The target is a DUF5615 domain-containing protein from Bacteroidota.

Target sequence: MKVLLDENIDIRFRNAFDNTGHEVFTVRYMGWNGIKNGQLLRLMQQEAFDVLIAVDKNLPYQQNADTLPVSVLILDVRKNVLTQLQLFVPLILERLANDLPKEMATLRIA

Starting antibody Fv, with each chain numbered sequentially: VH: EVQLVQSGPELKKPGASVKVSCKASGYIFAYYLMNWVRQAPGQGLEWMGWIRAFDDKLTYADDFKGRFVFSLDTSVSTAYLQISSLKAEDTAVYYCERRSTQHNWGQGTLVTVSS VL: DIQVTQSPSSLSASVGDRVTITCITSTDIGAEFNWYQQKPGKVPKLLISGDKTLQPGVPSRFSGSGSGTDFTLTISSLQPEDVATYYCLQIYTKLFTFGQGTKVEIK

This is the structural model for those sequences.
Amino acid sequence: MKVLLDENIDIRFRNAFDNTGHEVFTVRYMGWNGIKNGQLLRLMQQEAFDVLIAVDKNLPYQQNADTLPVSVLILDVRKNVLTQLQLFVPLILERLANDLPKEMATLRIA
Amino acid sequence: EVQLVQSGPELKKPGASVKVSCKASGYIFAYYLMNWVRQAPGQGLEWMGWIRAFDDKLTYADDFKGRFVFSLDTSVSTAYLQISSLKAEDTAVYYCERRSTQHNWGQGTLVTVSS
Amino acid sequence: DIQVTQSPSSLSASVGDRVTITCITSTDIGAEFNWYQQKPGKVPKLLISGDKTLQPGVPSRFSGSGSGTDFTLTISSLQPEDVATYYCLQIYTKLFTFGQGTKVEIK
């Protein structure tokens, strides 16, 4: 899958996806810093991105439950740092291996 | 298909000005960085800066602050590089480049500054 | 400013040799790093984005490795069509920086 990591994710998190067969990019790499979330999802659709990975579950992505241009995965991390983000890699890879609905879903570590 | 088509070669005298154009197609022009890159004859690539239309942000590398001006015309999806007070050392190929998951380069514009 | 030191400045190798080109940055930039190939008389071409992502149509003998401050481009078996100058570019800050280039030739 083609994956975008949101602006506030540590850019080193991209390295956790090395050799997984997924193409992973960051908002910084794309030069999309400061683009509002609604427009960001539209640009992602234009670039054929499959999914946005983010950490802020209060983001106003959803205007209507059935209208997202791409899938959004929210990581419910305790602290937004690389070591905590890395704990989500198995869950993320499991979701990317299956059909992703174009909606917002929150991932949690039990 | 993304395309960047640059204006043709320019032959100028020292002290003149030049305006290089880069016409873009195949994407939403305003939301991508348009980079400018210089390559003097036999030399490496020099990043000059970028411009983005949606929020009017731009950045110049230090060596290109002053005589080099980036601009955009979003109505025709065209980026411009203007160089004033041309010097012989401005002789180079100037590239526009769009940053995305697959980078797109213009074909380059040779600017020759010669007395 | 982030400084980028590319080495070697030139190299000469035989067809089939393994070739290694290195860029070292003055600070940790994660994966905000690209590799470009410029063949003689041609426009530059992106080979590898984000330090390791091979671009479509690029032969599998090209690979990127490293992260943080040390980045390596490897050609596992040099071919005649690989004669070019290779550049790295850091894009971590808004002030991007090219390496000075590595000219690769066949001896």
């Amino acid at each position: 899958m083609k994956v975008l990591l949101d602006e506030n994710i540590d850019i080193r998190f991209r390295n956790a996806f090395d050799n997984t067969g997924h193409e992973v990019f960051t908002v910084r790499y794309m030069g999309w810093n400061g683009i509002k979330n609604g427009q960001l999802l539209r640009l992602m659709q234009q670039e054929a991105f499959d999914v946005l990975i983010a950490v802020d579950k209060n983001l106003p992505y959803q205007q209507n439950a059935d209208t997202l241009p791409v899938s959004v995965l929210i990581l419910d991390v305790r602290k937004n740092v690389l070591t905590q983000l890395q704990l989500f890699v198995p869950l993320i890879l499991e979701r990317l291996a299956n059909d992703l609905p174009k909606e917002m879903a929150t991932l949690r570590i039990a | 298909e993304v395309q960047l088509v640059q204006s043709g070669p320019e032959l100028k005298k020292p002290g003149a000005s030049v305006k290089v154009s880069c016409k873009a197609s195949g994407y939403i022009f305003a939301y991508y960085l348009m980079n400018w890159v210089r390559q003097a004859p036999g030399q490496g690539l020099e990043w000059m800066g970028w411009i983005r239309a949606f929020d009017d942000k731009l950045t110049y590398a230090d060596d290109f602050k002053g005589r080099f001006v980036f601009s955009l015309d979003t109505s025709v999806s065209t980026a411009y590089l203007q160089i004033s007070s041309l010097k012989a050392e401005d002789t180079a190929v100037y590239y526009c480049e769009r940053r995305s998951t697959q980078h797109n380069w213009g074909q380059g514009t040779l600017v020759t500054v010669s007395s | 400013d982030i400084q980028v030191t590319q080495s070697p400045s030139s190299l000469s190798a035989s067809v089939g040799d393994r070739v290694t080109i290195t860029c070292i940055t003055s600070t940790d930039i994660g994966a905000e790093f690209n590799w470009y190939q410029q063949k003689p008389g041609k426009v530059p071409k992106l080979l590898i984005s984000g330090d390791k992502t091979l671009q479509p149509g690029v032969p599998s003998r090209f690979s990127g490795s490293g992260s943080g401050t040390d980045f390596t481009l490897t050609i596992s078996s040099l071919q005649p069509e690989d004669v070019a100058t290779y550049y790295c570019l850091q894009i971590y800050t808004k002030l991007f920086t090219f390496g000075q280039g590595t000219k690769v030739e066949i001896k």

Every structure and binding outcome here is a computer prediction, and none has been measured in an experiment.

Q: How would you describe the predicted impact of heavy-chain Q102R + light-chain A31Q + light-chain T53I on binding?

A: Positive, most likely. Heavy-chain Arg102 forms a salt bridge with target Glu23, despite the like charge of target Lys2 nearby. Light-chain Gln31 reaches farther than alanine and hydrogen-bonds to target Asp18. Light-chain Ile53 trades a hydrogen bond to target Arg14 for packing against Glu23 and Phe25. Any of these could contribute, and all carry forward as the running best.

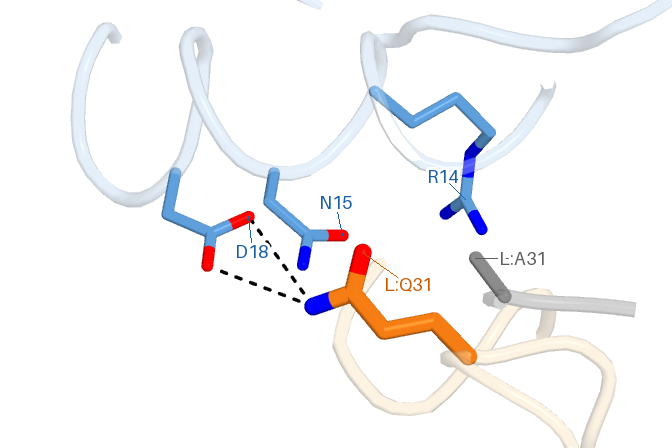
Light-chain A31Q, with the old side chain gray, the new one orange, and target Arg14, Asn15 and Asp18 blue. Dashes in these pictures mark polar contacts in a single prediction; the description keeps to bonds found in a majority of the models.

Q: Is heavy-chain Y31R + light-chain I91L a predicted improvement over the running best?

A: No, it's a big step backward. Heavy-chain Tyr31 lies against target Ile35, Gln39 and Leu43, its backbone hydrogen-bonded to target Trp32. Arginine keeps only the Leu43 contact, suggesting that this largely nonpolar patch prefers a ring. Light-chain Leu91 meets target Tyr29 as isoleucine does, making it the less likely culprit.

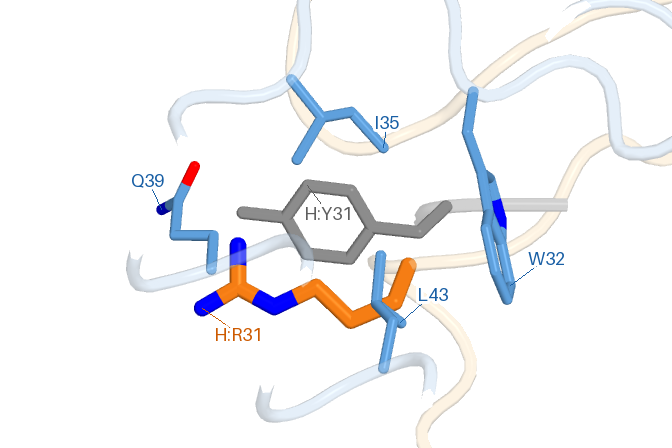
Heavy-chain Y31R with target Trp32, Ile35, Gln39 and Leu43.

Q: Is heavy-chain Y31W + R98Y + R102K expected to improve, impair or maintain binding?

A: It likely impairs it. Trp31 preserves the tyrosine's contacts, but neither Tyr98 nor Lys102 engages the target steadily. The arginines they replace form salt bridges with target Glu47 and Glu23, respectively, and losing those plausibly explains the decline.

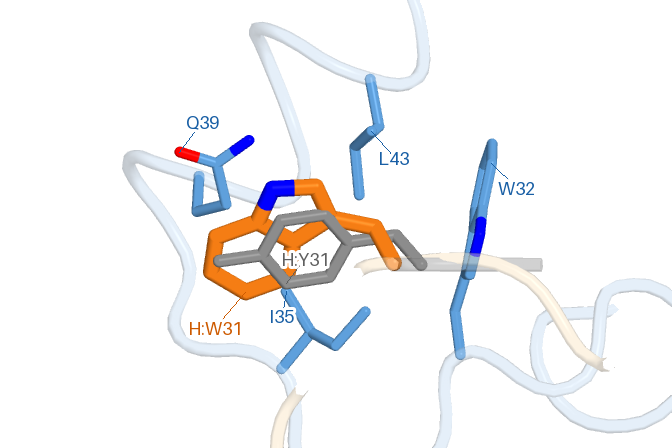
Heavy-chain Y31W with target Trp32, Ile35, Gln39 and Leu43.

Q: Is heavy-chain I28M + heavy-chain Y32R + light-chain S49Y predicted to bind worse than the running best?

A: Yes, worse, although each new side chain adds contacts. Heavy-chain Met28 reaches target Gln46, heavy-chain Arg32 forms a salt bridge with target Glu47, and light-chain Tyr49 presses against target Arg14, Phe25 and Tyr29. The cost may lie with their neighbors: heavy-chain Tyr31 loses its backbone bond to target Trp32, and light-chain Lys52 its salt bridge with target Asp18.

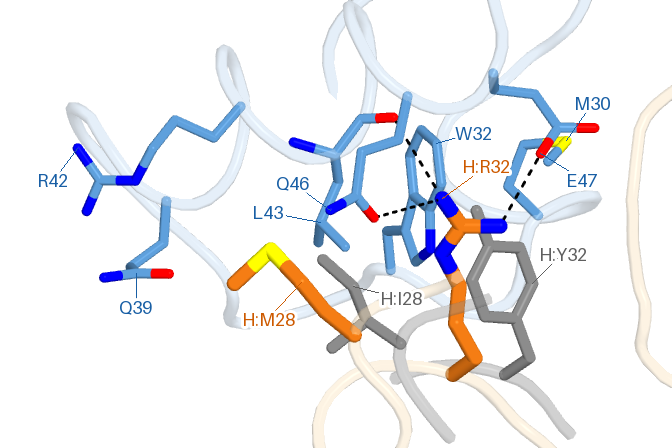
Heavy-chain Y32R + I28M with target Trp32, Leu43, Gln46 and Glu47.

Q: Does heavy-chain Y32H + light-chain I29V + light-chain Q31A reduce predicted binding?

A: No, binding holds. Heavy-chain His32 keeps a ring against target Trp32, though it gives up tyrosine's hydrogen bond to target Glu47. Light-chain Val29 only grazes the target, and light-chain Ala31 drops glutamine's bond to target Asp18. Those bonds appear dispensable in this combination. The running best is unchanged.

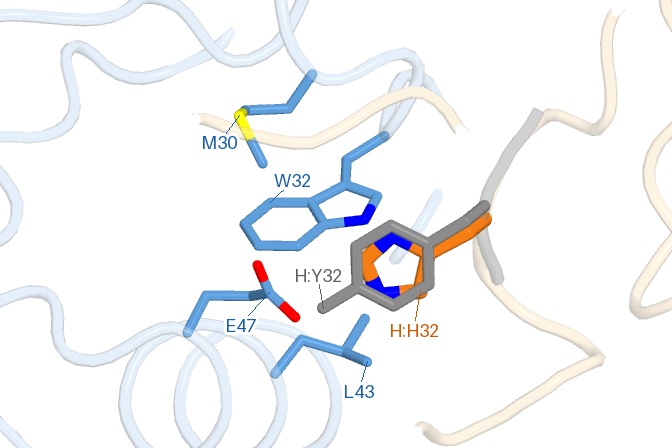
Heavy-chain Y32H with target Met30, Trp32, Leu43 and Glu47.

Q: What is the expected effect of heavy-chain Y32K + S100M on binding?

A: Strongly negative, most likely. Lysine replaces the ring beside target Trp32, and methionine adds bulk where Ser100 makes a backbone hydrogen bond to target Tyr29. The variant settles into no reliable binding position, so contacts cannot show which substitution is responsible.

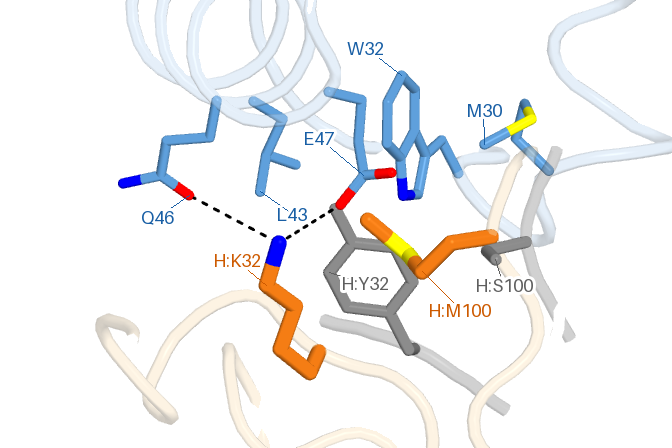
Heavy-chain Y32K + S100M with target Met30, Trp32, Leu43 and Glu47.

Q: Does heavy-chain Y31T + T101N improve on the running best in the prediction?

A: No, it falls far behind, and its placement on the target is again uncertain. Threonine is probably too small to cover Tyr31's patch. Thr101 nestles among target Lys2, Phe25, Met30 and Phe49 while hydrogen-bonding to Lys2 and Glu47, and the more polar asparagine may suit those greasy surroundings poorly. Either loss could be decisive.

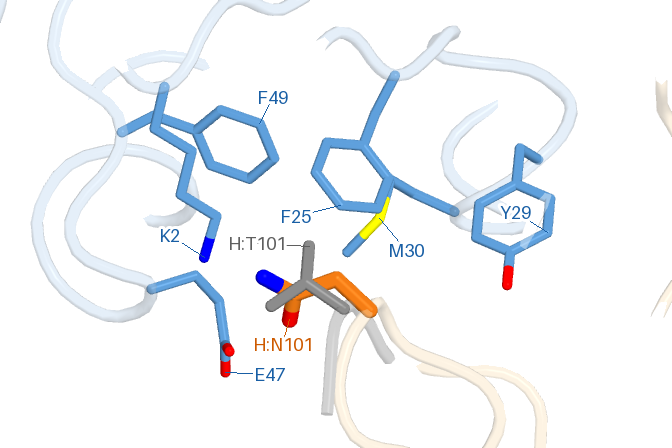
Heavy-chain T101N with target Lys2, Phe25, Met30, Glu47 and Phe49.

Q: Should we expect heavy-chain R99Q + light-chain I91L to improve, impair or maintain binding?

A: It likely improves it. Where heavy-chain Arg99 simply rests against target Tyr29, glutamine hydrogen-bonds to that residue's backbone, a natural job for an amide. Light-chain Leu91 keeps its Tyr29 contact. Heavy-chain Arg102 loses its salt bridge with target Glu23, yet the pair becomes the running best. Leu91's presence here strengthens the case against the earlier heavy-chain Y31R.

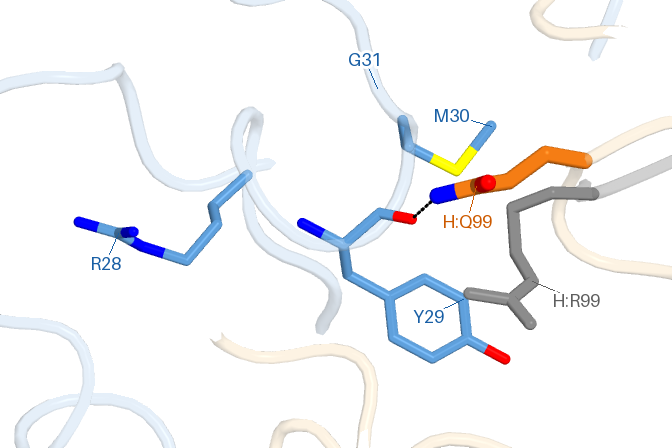
Heavy-chain R99Q with target Arg28, Tyr29, Met30 and Gly31.

Q: Is modelled binding worse with heavy-chain T101I + light-chain G50Y than with the running best?

A: No, they're comparable. Heavy-chain Ile101, branched like threonine, keeps the packing but not the hydrogen bonds. Light-chain Tyr50 adds contact with target Phe25 and hydrogen bonds to target Thr26, while light-chain Glu32 loses its salt bridge with target Arg14. Gains and losses may cancel, and neither substitution is kept.

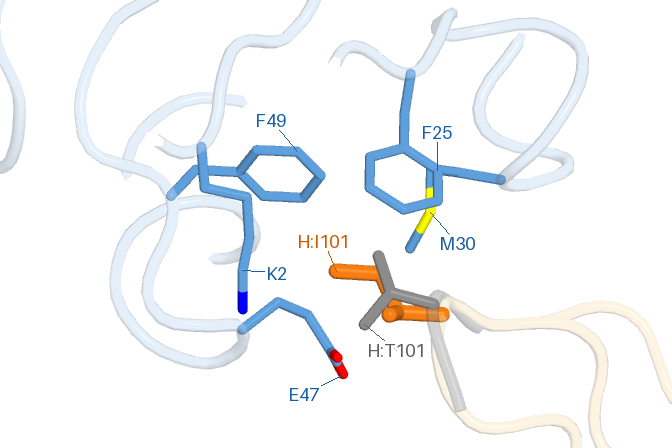
Heavy-chain T101I with target Lys2, Phe25, Met30, Glu47 and Phe49.

Q: Is heavy-chain S100I + light-chain G50W predicted to reduce binding?

A: Yes, sharply. Both replace small residues that only skim the target. Heavy-chain Ile100 meets target Met30, and light-chain Trp50 covers target Arg14, Phe25, Thr26 and Tyr29 without the hydrogen bonds tyrosine makes there. Heavy-chain Thr101 loses its bonds to target Lys2 and Glu47, suggesting that the added bulk shifts its loop.

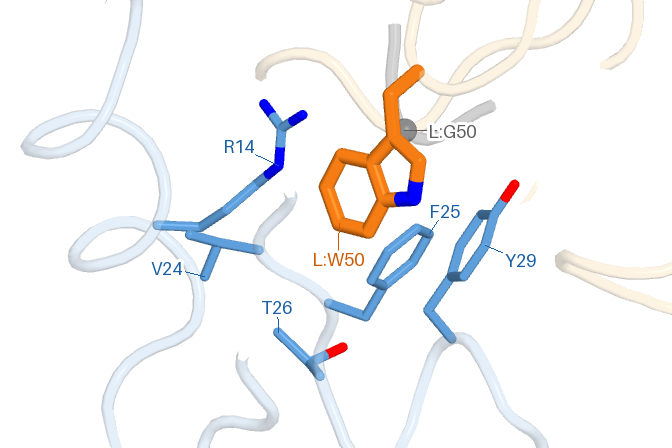
Light-chain G50W with target Arg14, Phe25, Thr26 and Tyr29.

Q: How much does heavy-chain I28Q + light-chain G30I change predicted binding?

A: Negligibly, most likely. Heavy-chain Gln28 keeps isoleucine's packing and adds side-chain hydrogen bonds to target Gln39 and Gln46. Light-chain Ile30 reaches target Ile11 and Arg12. Losses elsewhere, including light-chain Gln31's bond to target Asp18, may offset these gains. The running best stands.

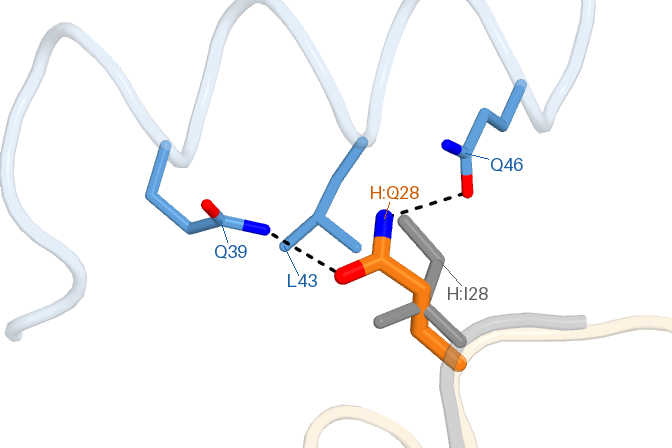
Heavy-chain I28Q with target Gln39, Leu43 and Gln46.

Q: Is heavy-chain F54Y + S100I a computed improvement over the running best?

A: No, it's a step backward. Tyr54 retains phenylalanine's contact with target Ile35 and adds a hydrogen bond to the backbone of target Lys36. Ile100 again meets target Met30, and Thr101 again loses its bond to target Glu47, along with its contact with Phe49. The repetition hints that position 100 needs to stay small.

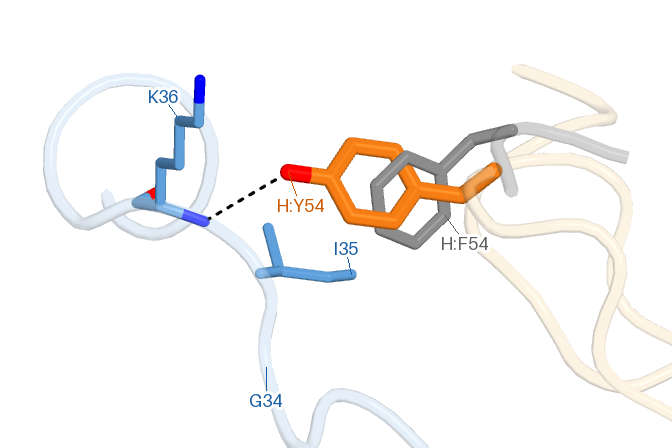
Heavy-chain F54Y with target Gly34, Ile35 and Lys36.

Q: By prediction, does heavy-chain F54Y + light-chain S49Y improve, impair or maintain binding?

A: It likely impairs it. Heavy-chain Tyr54 merely keeps the target Ile35 contact. Light-chain Tyr49, a framework residue, lies against target Phe25 and Tyr29 and bonds to the Val24 backbone, where serine hardly touches. However, heavy-chain Ile28 and Tyr32 lose contact with target Leu43. Perhaps the larger residue tilts the antibody, though neither substitution is tested alone.

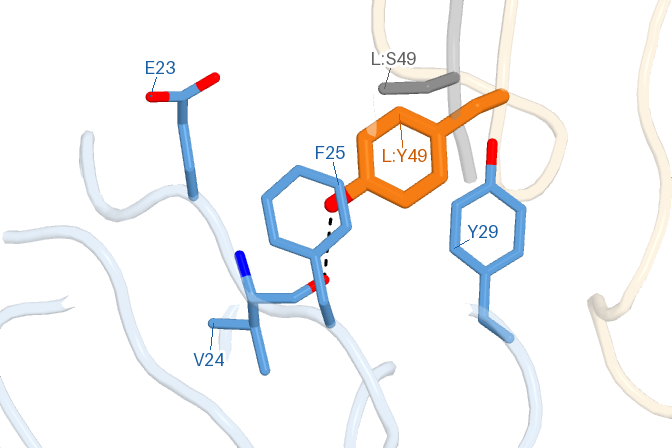
Light-chain S49Y with target Glu23, Val24, Phe25 and Tyr29.

Q: Is heavy-chain L33R + light-chain T93S expected to bind worse than the running best?

A: No, it's better, and it becomes the running best. Heavy-chain Arg33 rests on target Gly31 just as leucine does, and light-chain position 93 makes no lasting target contact either way. Heavy-chain Gln99 gains contact with target Met30, but the contacts do little to explain the improvement.

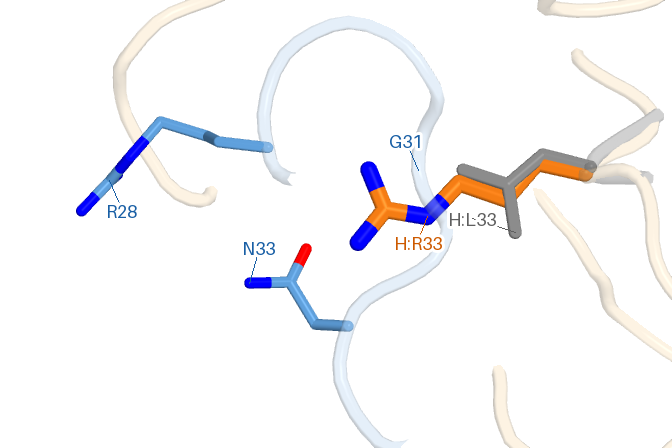
Heavy-chain L33R with target Arg28, Gly31 and Asn33.

Q: Does heavy-chain I28A + light-chain K52T weaken modelled binding?

A: No, binding holds. Heavy-chain Ala28 gives up most of isoleucine's contact with target Leu43 and Gln46. Light-chain Thr52 hydrogen-bonds to target Arg14 and Asp18, where lysine now only leans on Asp18. Either these changes balance or neither matters much, and they are not carried forward.

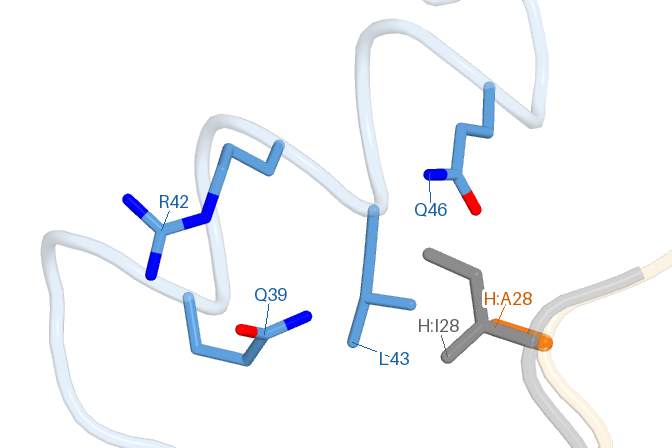
Heavy-chain I28A with target Gln39, Arg42, Leu43 and Gln46.

Q: What impact is heavy-chain Y32L + light-chain E32F predicted to have on binding?

A: A very negative one, most likely. Heavy-chain Leu32 still touches target Trp32 but loses tyrosine's hold on target Glu47. Light-chain Phe32 preserves glutamate's packing but cannot replace its salt bridge with target Arg14 or its hydrogen bonds to Thr26 and the Tyr29 backbone. Nonpolar replacements probably leave these polar partners poorly served.

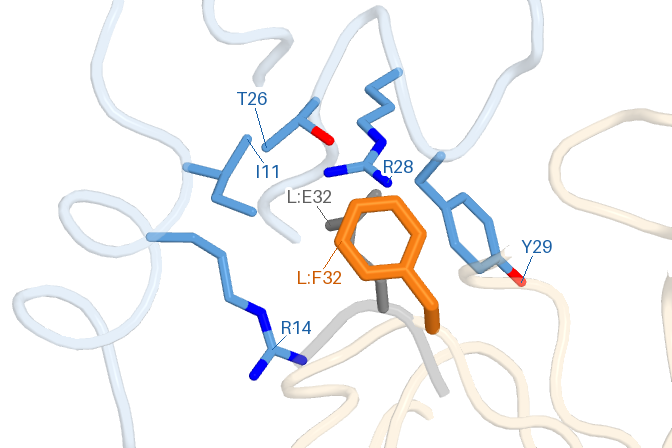
Light-chain E32F with target Ile11, Arg14, Thr26, Arg28 and Tyr29.

The best design overall carries heavy-chain L33R + R99Q + Q102R and light-chain A31Q + T53I + I91L + T93S, and is predicted to bind far better than the starting antibody.

Final sequence: VH: EVQLVQSGPELKKPGASVKVSCKASGYIFAYYRMNWVRQAPGQGLEWMGWIRAFDDKLTYADDFKGRFVFSLDTSVSTAYLQISSLKAEDTAVYYCERQSTRHNWGQGTLVTVSS VL: DIQVTQSPSSLSASVGDRVTITCITSTDIGQEFNWYQQKPGKVPKLLISGDKILQPGVPSRFSGSGSGTDFTLTISSLQPEDVATYYCLQLYSKLFTFGQGTKVEIK

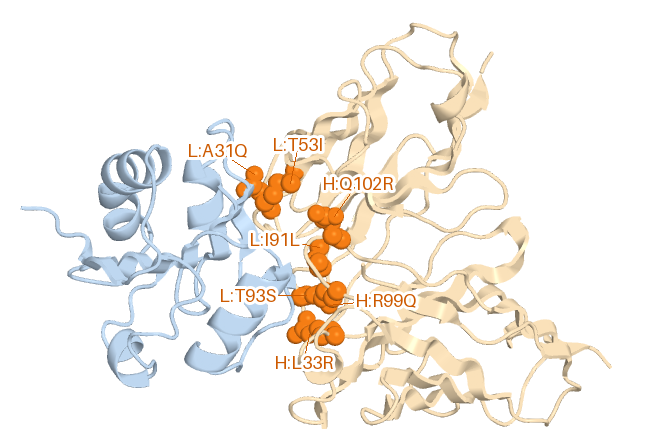
The whole final complex, with the target pale blue, the binder pale orange and the substituted side chains as orange spheres.

Since substitutions always come in groups, the lessons for single positions are inferences. On the heavy chain, the predictions favor an aromatic at 31 over target Ile35 and Leu43, tyrosine or histidine at 32 beside target Trp32, and Arg98 paired with target Glu47. They also favor Gln99 at the target Tyr29 backbone, a small residue at 100, and threonine or isoleucine at 101 among target Phe25, Met30 and Phe49. Heavy-chain position 28 appears tolerant.

On the light chain, they favor Leu91 against target Tyr29, Ile53 against target Phe25, and polar Glu32 near target Arg14 and Thr26. They argue against variants that drop the rings at heavy-chain 31 or 32, enlarge heavy-chain 100, or put tyrosine at heavy-chain 54 or light-chain 49. Extra contacts repeatedly bring no predicted gain when established ones are lost elsewhere.